The surface this nanobody covers is mostly helical, with a short loop joining neighbouring helices, and it mixes aromatic, aliphatic and charged side chains. It belongs to H-NS/stpA-binding protein 2 from Shimwellia.

Target sequence: MLMTVLDYILKFRKINNLESLEKLFDHLNYSLTDSAEIINMYRAADHRRAELVSGGKLFDPGQVPKTIWRFVQ

Starting nanobody: QVQLQESGGGLVQAGGSLRLSCAASGTTSGILREGWYRQAPGKERELVAGITRGGRINYADSVKGRFTISRDNAKNTVYLQMNSLKPEDTAVYYCAVLYFNRDSSDRYTFYWGQGTQVTVSS

This is the structural model for those sequences.
Amino acid sequence: MLMTVLDYILKFRKINNLESLEKLFDHLNYSLTDSAEIINMYRAADHRRAELVSGGKLFDPGQVPKTIWRFVQ
Amino acid sequence: QVQLQESGGGLVQAGGSLRLSCAASGTTSGILREGWYRQAPGKERELVAGITRGGRINYADSVKGRFTISRDNAKNTVYLQMNSLKPEDTAVYYCAVLYFNRDSSDRYTFYWGQGTQVTVSS
Repeated sequence: MLMTVLDYILKFRKINNLESLEKLFDHLNYSLTDSAEIINMYRAADHRRAELVSGGKLFDPGQVPKTIWRFVQ
Repeated sequence: QVQLQESGGGLVQAGGSLRLSCAASGTTSGILREGWYRQAPGKERELVAGITRGGRINYADSVKGRFTISRDNAKNTVYLQMNSLKPEDTAVYYCAVLYFNRDSSDRYTFYWGQGTQVTVSS
């Protein structure tokens, strides 16, 4: 029923640029209602942002290097 | 940290109106969105209305046209104006905020108020 962080990462991985990612994020941010699912989506969007700013390098959940996070926020 | 205080609940007859308030205190700069949820006995908690930091608003279908969410940024307060109340609106109403904390391993947390009872009699 609820999509997980990984489910949202896989959904976001279909998008290969930040502009398109933010459009999907904005849509989900408007439409989602469940608090746990909203958190999962936010975490996944940050994860995908980290991948895109790293030249598209894919990271497993929890494996984004700390140095990368500074470019996402 | 953020603390939420709801007020404005009570007993009202069908067709009546109530205005709920949710005052946020603490480090409010981390709030990313606010919402009102409700839970009736024996039912799952459901979103009633939400508002994002950018001002986009969504409502549950069951309350559209009757309820209005608004925010007063100067007071760090979110309101829910409830008009044309029905017995089906009877529930505990919770204020909730999505909060970003850079120093937490979870980074994203929902904070919840204690709840305020709304009872609509027929």

Residues are numbered sequentially along each chain, without an antibody numbering scheme. All structures and binding outcomes here are computed, and none has been measured. Each mutant is made from the best design so far and compared with it.

We begin in the binder's CDR3, with F to Y at position 100 and R to P at position 107. The mutant is predicted to bind about as tightly as the starting design. Y100 gains a hydrogen bond to target Q73, where phenylalanine had no lasting contact. Proline gives up the salt bridge to target D46, and binder D106 loses its backbone hydrogen bond to target R43. Gain and loss may cancel, and neither mutation is kept.

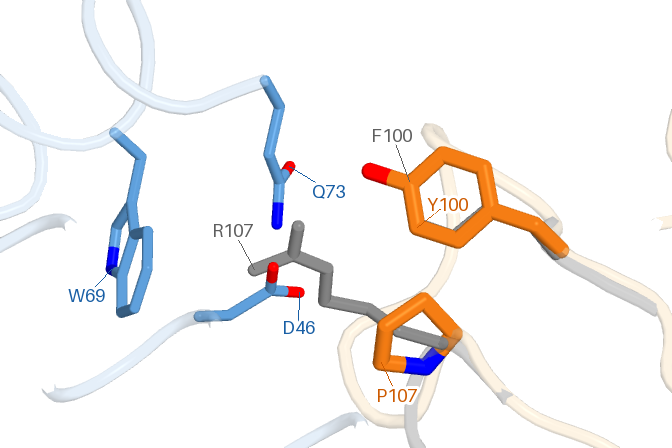
R107P and F100Y near target D46, W69 and Q73, with old side chains in gray, new ones in orange and target residues in blue. The close-ups each come from a single predicted structure, whose polar contacts are dashed; the discussion ignores those that don't recur across predictions.

Given L to Q at position 98 in CDR3, we would expect greatly diminished binding. Leucine lies against target I39 and Y42, whereas the glutamine mutant cannot be placed reliably on the target. A polar amide probably suits this greasy patch poorly, since burying it costs hydrogen bonds to water.

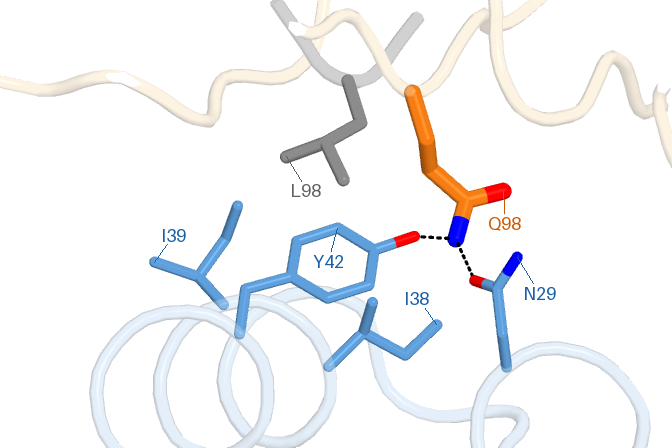
L98Q with target N29, I38, I39 and Y42.

If the binder changes F to M at position 110, also in CDR3, the complex is predicted to form less readily. The ring rests on target S35, I38 and I39. Methionine keeps S35 and I39 but misses I38, and the binder's framework residue Y37 loses its hydrogen bond to the backbone of target T33. The flexible chain may seat this part of the interface differently.

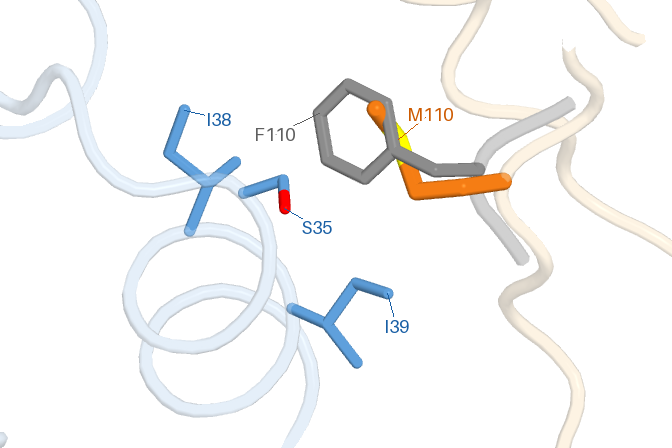
F110M with target S35, I38 and I39.

The mutant with L to R at position 98 and R to Y at position 107 is modelled as binding far less tightly. No dependable arrangement of the complex emerges. It puts a charge where leucine meets target I39 and Y42, and removes the arginine that pairs with target D46. The glutamine result makes position 98 the likelier cause, though this pair cannot show it.

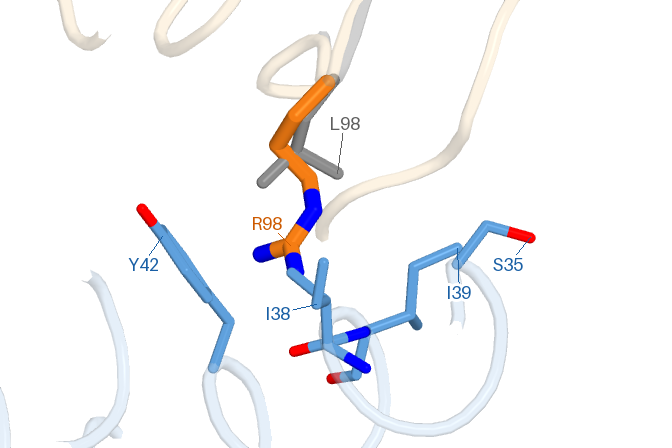
L98R, laid onto the earlier design's pose, with target S35, I38, I39 and Y42.

With R to A at position 56 in CDR2, expected binding is essentially unaltered. Arginine leans on target Y30, while alanine only grazes it. That contact seems to contribute little, and the starting design stays in place.

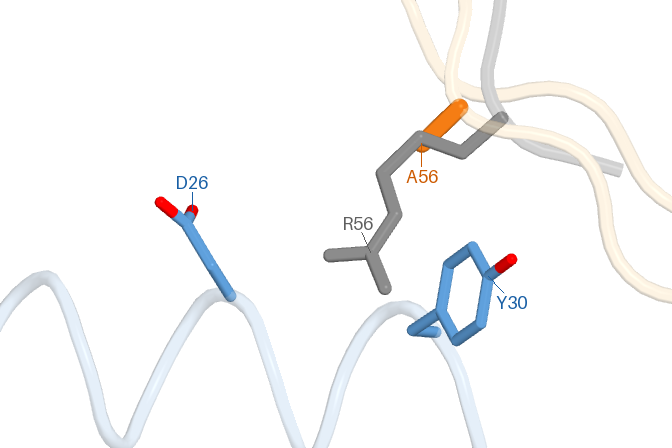
R56A with target D26 and Y30.

When the binder takes R to F at position 33 in CDR1 and L to V at position 98, the complex is predicted to form less readily. R33 hydrogen bonds to target N29, including its backbone, and lies against I38. Phenylalanine cannot make those bonds and meets target Y30 instead, while the shorter valine keeps target Y42 but loses I39. Binder L47 shifts from target T33 to Y30, and binder Y37 and N58 lose their hydrogen bonds to the target backbone, suggesting a wider rearrangement.

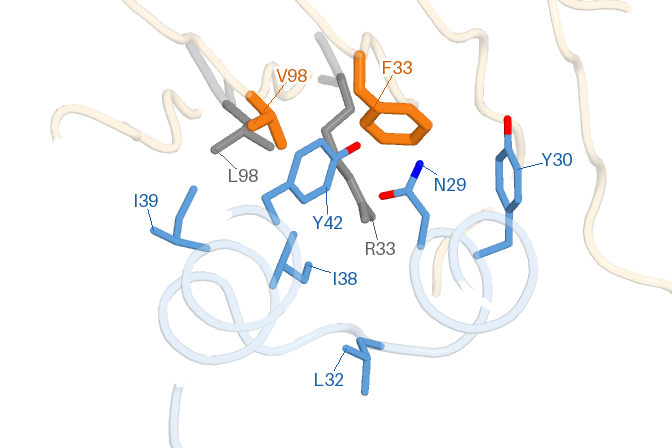
R33F and L98V with target N29, Y30, L32, I38, I39 and Y42.

The mutant carrying F to I at position 100 and F to A at position 110 is predicted to bind far less tightly. Its placement on the target is too uncertain to read contacts from. Binder F100 has no stable contact to lose, so the likelier problem is that alanine vacates the space against target S35, I38 and I39, although neither mutation is tested alone.

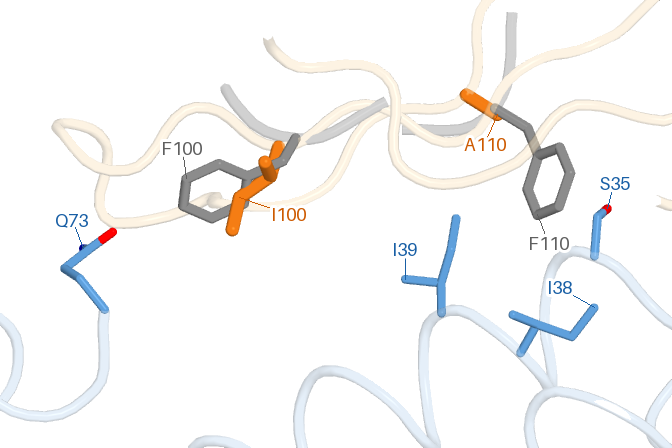
F110A and F100I with target S35, I38, I39 and Q73.

Given L to F at position 32 in CDR1 and Y to F at position 108 in CDR3, we would expect diminished binding. Binder F32 still meets target Y42. F108 still covers target I39, Y42, R43 and D46 and adds a backbone hydrogen bond to R43, but without a hydroxyl it loses the bond to D46. Binder R107 gains contact with target W69, and binder Y37 trades its bond to target T33 for contact with S35. The lost hydrogen bonds may outweigh the gains.

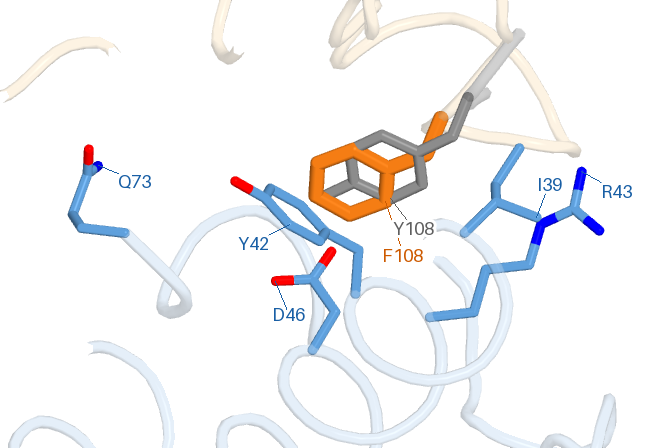
Y108F with target I39, Y42, R43, D46 and Q73.

If the binder changes L to F at position 98, the complex should form about as readily, by prediction. The ring keeps target I39 and Y42 and also reaches I38. The site appears to accept a larger nonpolar group without rewarding it, so leucine stays.

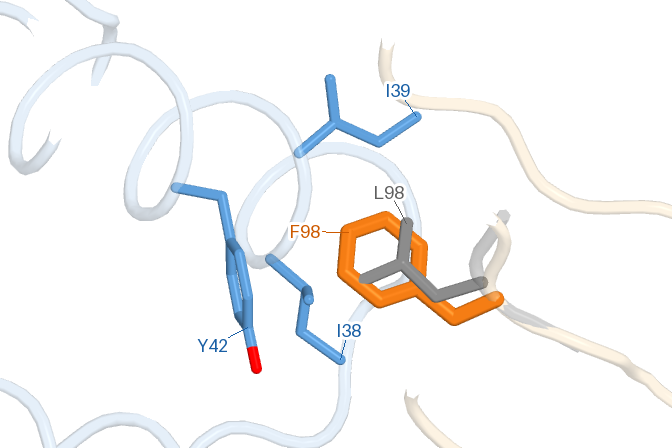
L98F with target I38, I39 and Y42.

Combining L to F at position 32 with L to I at position 98 gives a mutant modelled as binding less tightly. Binder F32 keeps target Y42, and I98 touches target I38, I39 and Y42. As in the earlier F32 mutant, binder R107 reaches target W69, residue 108 swaps its hydrogen bond to target D46 for a backbone bond to R43, and binder Y37 releases target T33. The repeated pattern casts suspicion on F32 without isolating it.

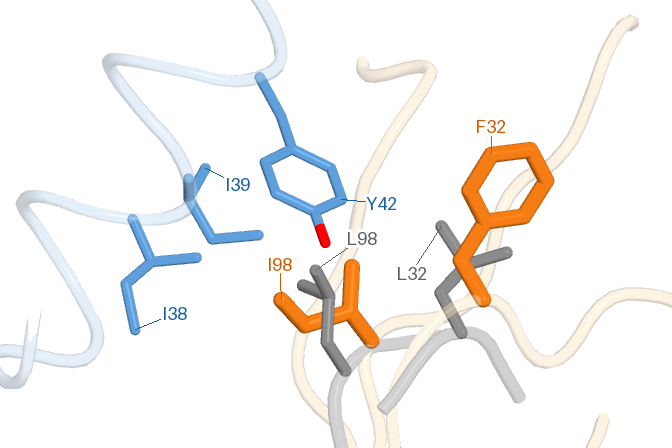
L98I and L32F with target I38, I39 and Y42.

With R to F at position 33 on its own, expected binding is greatly diminished. No trustworthy complex is found, which suggests that arginine's hydrogen bonds to target N29 help to locate the binder. The contacts do not explain why the same mutation does less harm alongside V98.

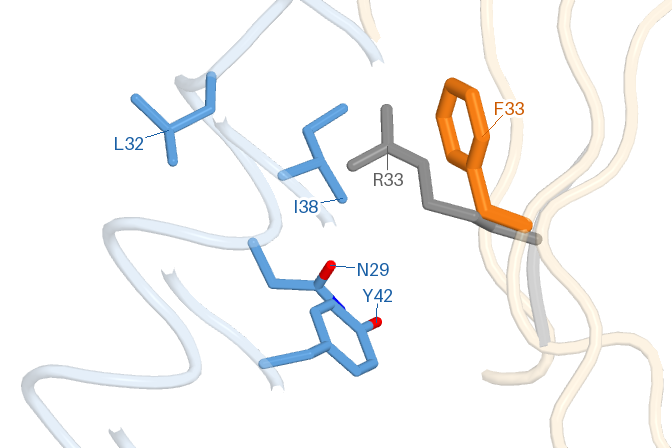
R33F, laid onto the earlier design's pose, with target N29, L32, I38 and Y42.

If the binder changes T to M at position 52 in CDR2, the complex is predicted to form more readily. Threonine only brushes target N29, but methionine settles against both N29 and Y30. Its longer, flexible side chain probably fills spare room while leaving the surrounding bonds intact. This mutant becomes the best design so far, and M52 is carried forward.

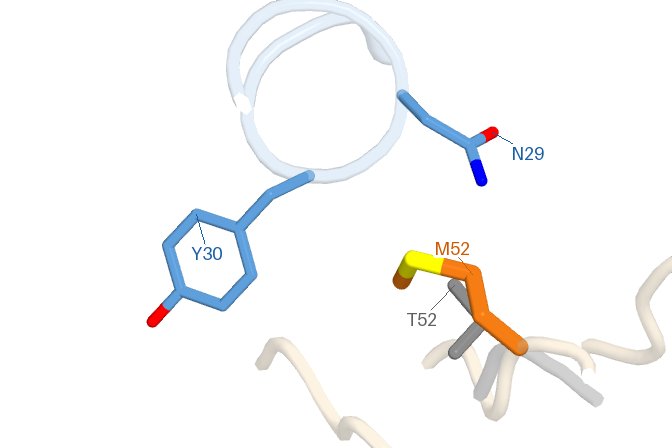
T52M with target N29 and Y30.

Adding L to R at position 32 and T to Q at position 109 in CDR3 gives a mutant predicted to bind about as tightly as the best design so far. Arginine has only slight contact with target Y42, where leucine sat snugly, and residue 109 skims target I39 in either form. Binder D106 gains contact with target R43. These small shifts may balance, and the pair is not kept.

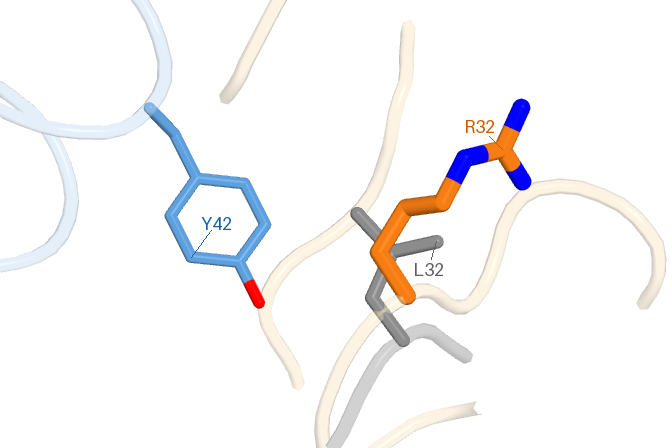
L32R with target Y42.

Given L to R at position 32 and R to Y at position 56, we would expect improved binding. Both new side chains make lighter contact than the old ones, with target Y42 and Y30 respectively, and binder Y108 loses target I39. The gains lie elsewhere: binder R33 adds a hydrogen bond to the backbone of target L32, and binder R53 forms a salt bridge with target E22 and rests against F25. The benefit therefore seems indirect and cannot be assigned to one mutation. Both are carried forward, joining M52.

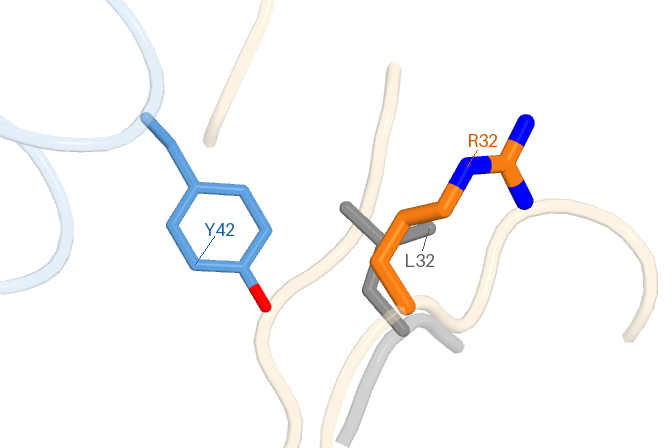
L32R with target Y42.

When the binder takes F to R at position 110, the complex is predicted to form less readily. Arginine touches target S35 and hydrogen bonds to its backbone, but abandons I38 and I39. Binder Y37 and Y108 gain contact with target S35 and I39 respectively, while binder R33 loses its bond to target L32 and binder R53 leaves target F25. A charge beside the isoleucines may cost more than the new bond repays.

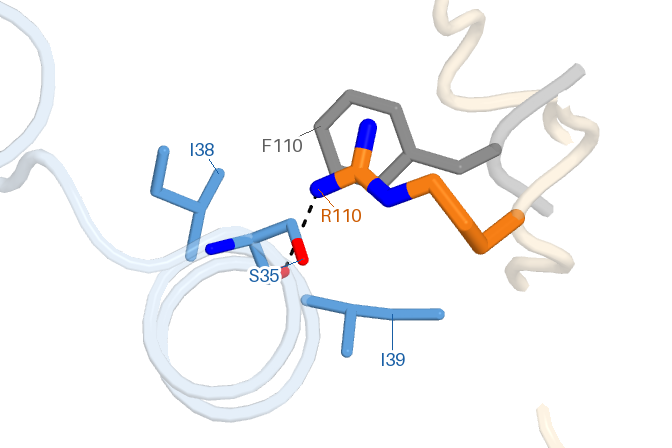
F110R with target S35, I38 and I39.

The mutant with Y to K at position 108 is modelled as binding far less tightly. Tyrosine spreads over target Y42, R43 and D46, hydrogen bonding to the latter two, and with lysine the complex has no reliable placement. Lysine could in principle pair with D46, but it lacks the broad ring and brings a positive charge near R43.

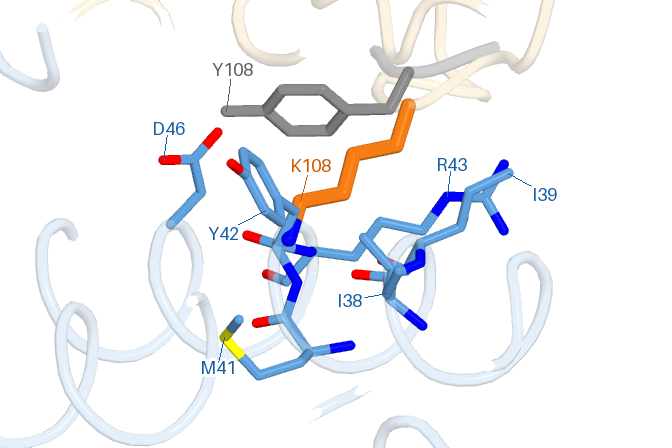
Y108K, laid onto the earlier design's pose, with target I38, I39, M41, Y42, R43 and D46.

With F to L at position 100 and D to G at position 103, both in CDR3, expected binding is about the same. Residue 100 only grazes target D46 before and after, and residue 103 makes no lasting contact in either form. Both seem peripheral, and the best design so far is unchanged.

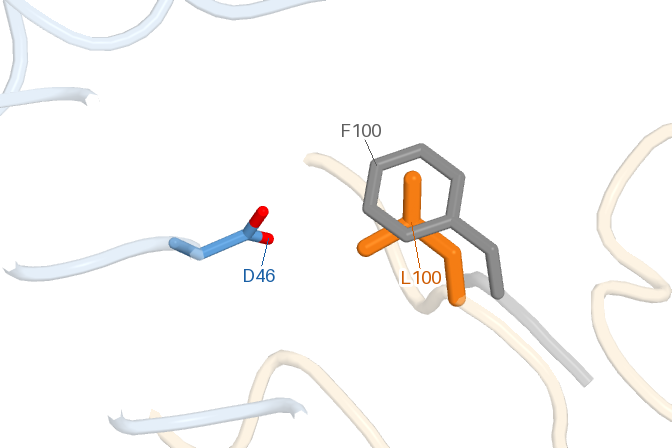
F100L with target D46.

If the binder combines F to L at position 100 with F to L at position 110, the complex is predicted to form more readily. L100 again just grazes target D46, and L110 keeps target S35 but loses I38 and I39. Binder R33, Y37 and Y108 gain contact with target Y42, S35 and I39 respectively, while binder R33 loses its bond to target L32 and binder R53 lets go of target E22 and F25. Arginine at 110 causes several of the same shifts, so contacts alone do not explain the gain. A compact, uncharged leucine may let its neighbours settle better, but L110 is never tested alone. Both mutations are kept.

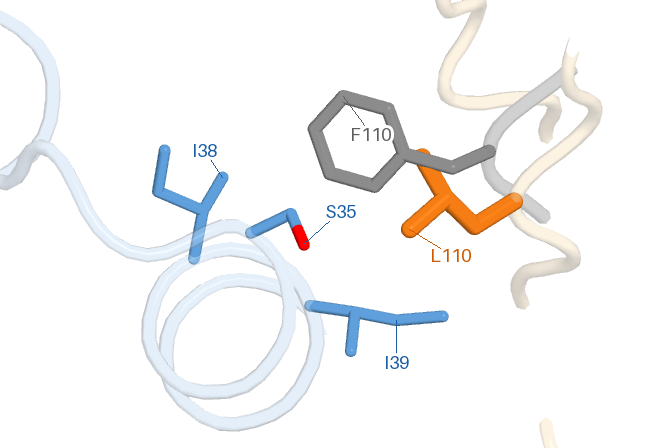
F110L with target S35, I38 and I39.

This mutant is the best design overall, carrying L32R, T52M, R56Y, F100L and F110L. Its interface is modelled with confidence, and it is predicted to bind far better than the starting nanobody.

Final nanobody: QVQLQESGGGLVQAGGSLRLSCAASGTTSGIRREGWYRQAPGKERELVAGIMRGGYINYADSVKGRFTISRDNAKNTVYLQMNSLKPEDTAVYYCAVLYLNRDSSDRYTLYWGQGTQVTVSS

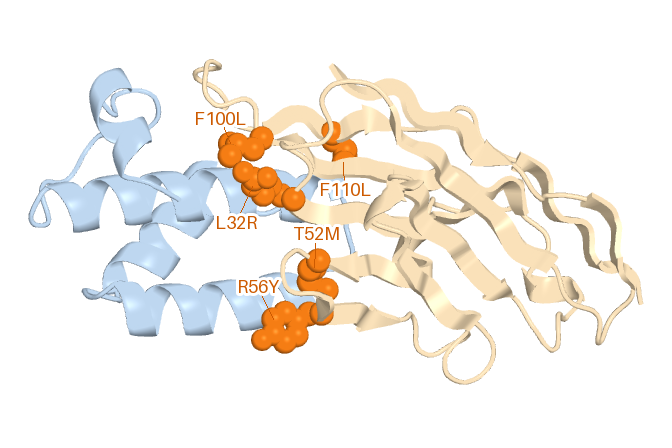
The whole final complex, with the target in pale blue, the binder in pale orange and side chains that differ from the start as orange spheres.

For this target, the predictions favor a nonpolar centre bordered by hydrogen bonds. Target I39 and Y42 call for leucine or phenylalanine at binder position 98. Beside them, tyrosine at 108 offers a ring to cover target Y42 and R43 and a hydroxyl for D46. At binder position 110, near target S35, the favored choices are leucine, seen together with L100, and then phenylalanine. On the other flank, target N29 and Y30 are best served by arginine at binder position 33 and methionine at 52, with N58 bonding to the backbone of Y30. The hydrogen bond from binder Y37 to target T33 looks worth preserving, since its loss accompanies several weaker predictions.

Binder positions 56, 100, 103, 107 and 109 appear more forgiving, and R32 with Y56 is favored as a pair. The predictions argue against polar or charged side chains at 98, phenylalanine at 33, lysine at 108, and methionine or arginine at 110. They also disfavor alanine at 110 and phenylalanine at 32 or 108, though those are seen only alongside other mutations.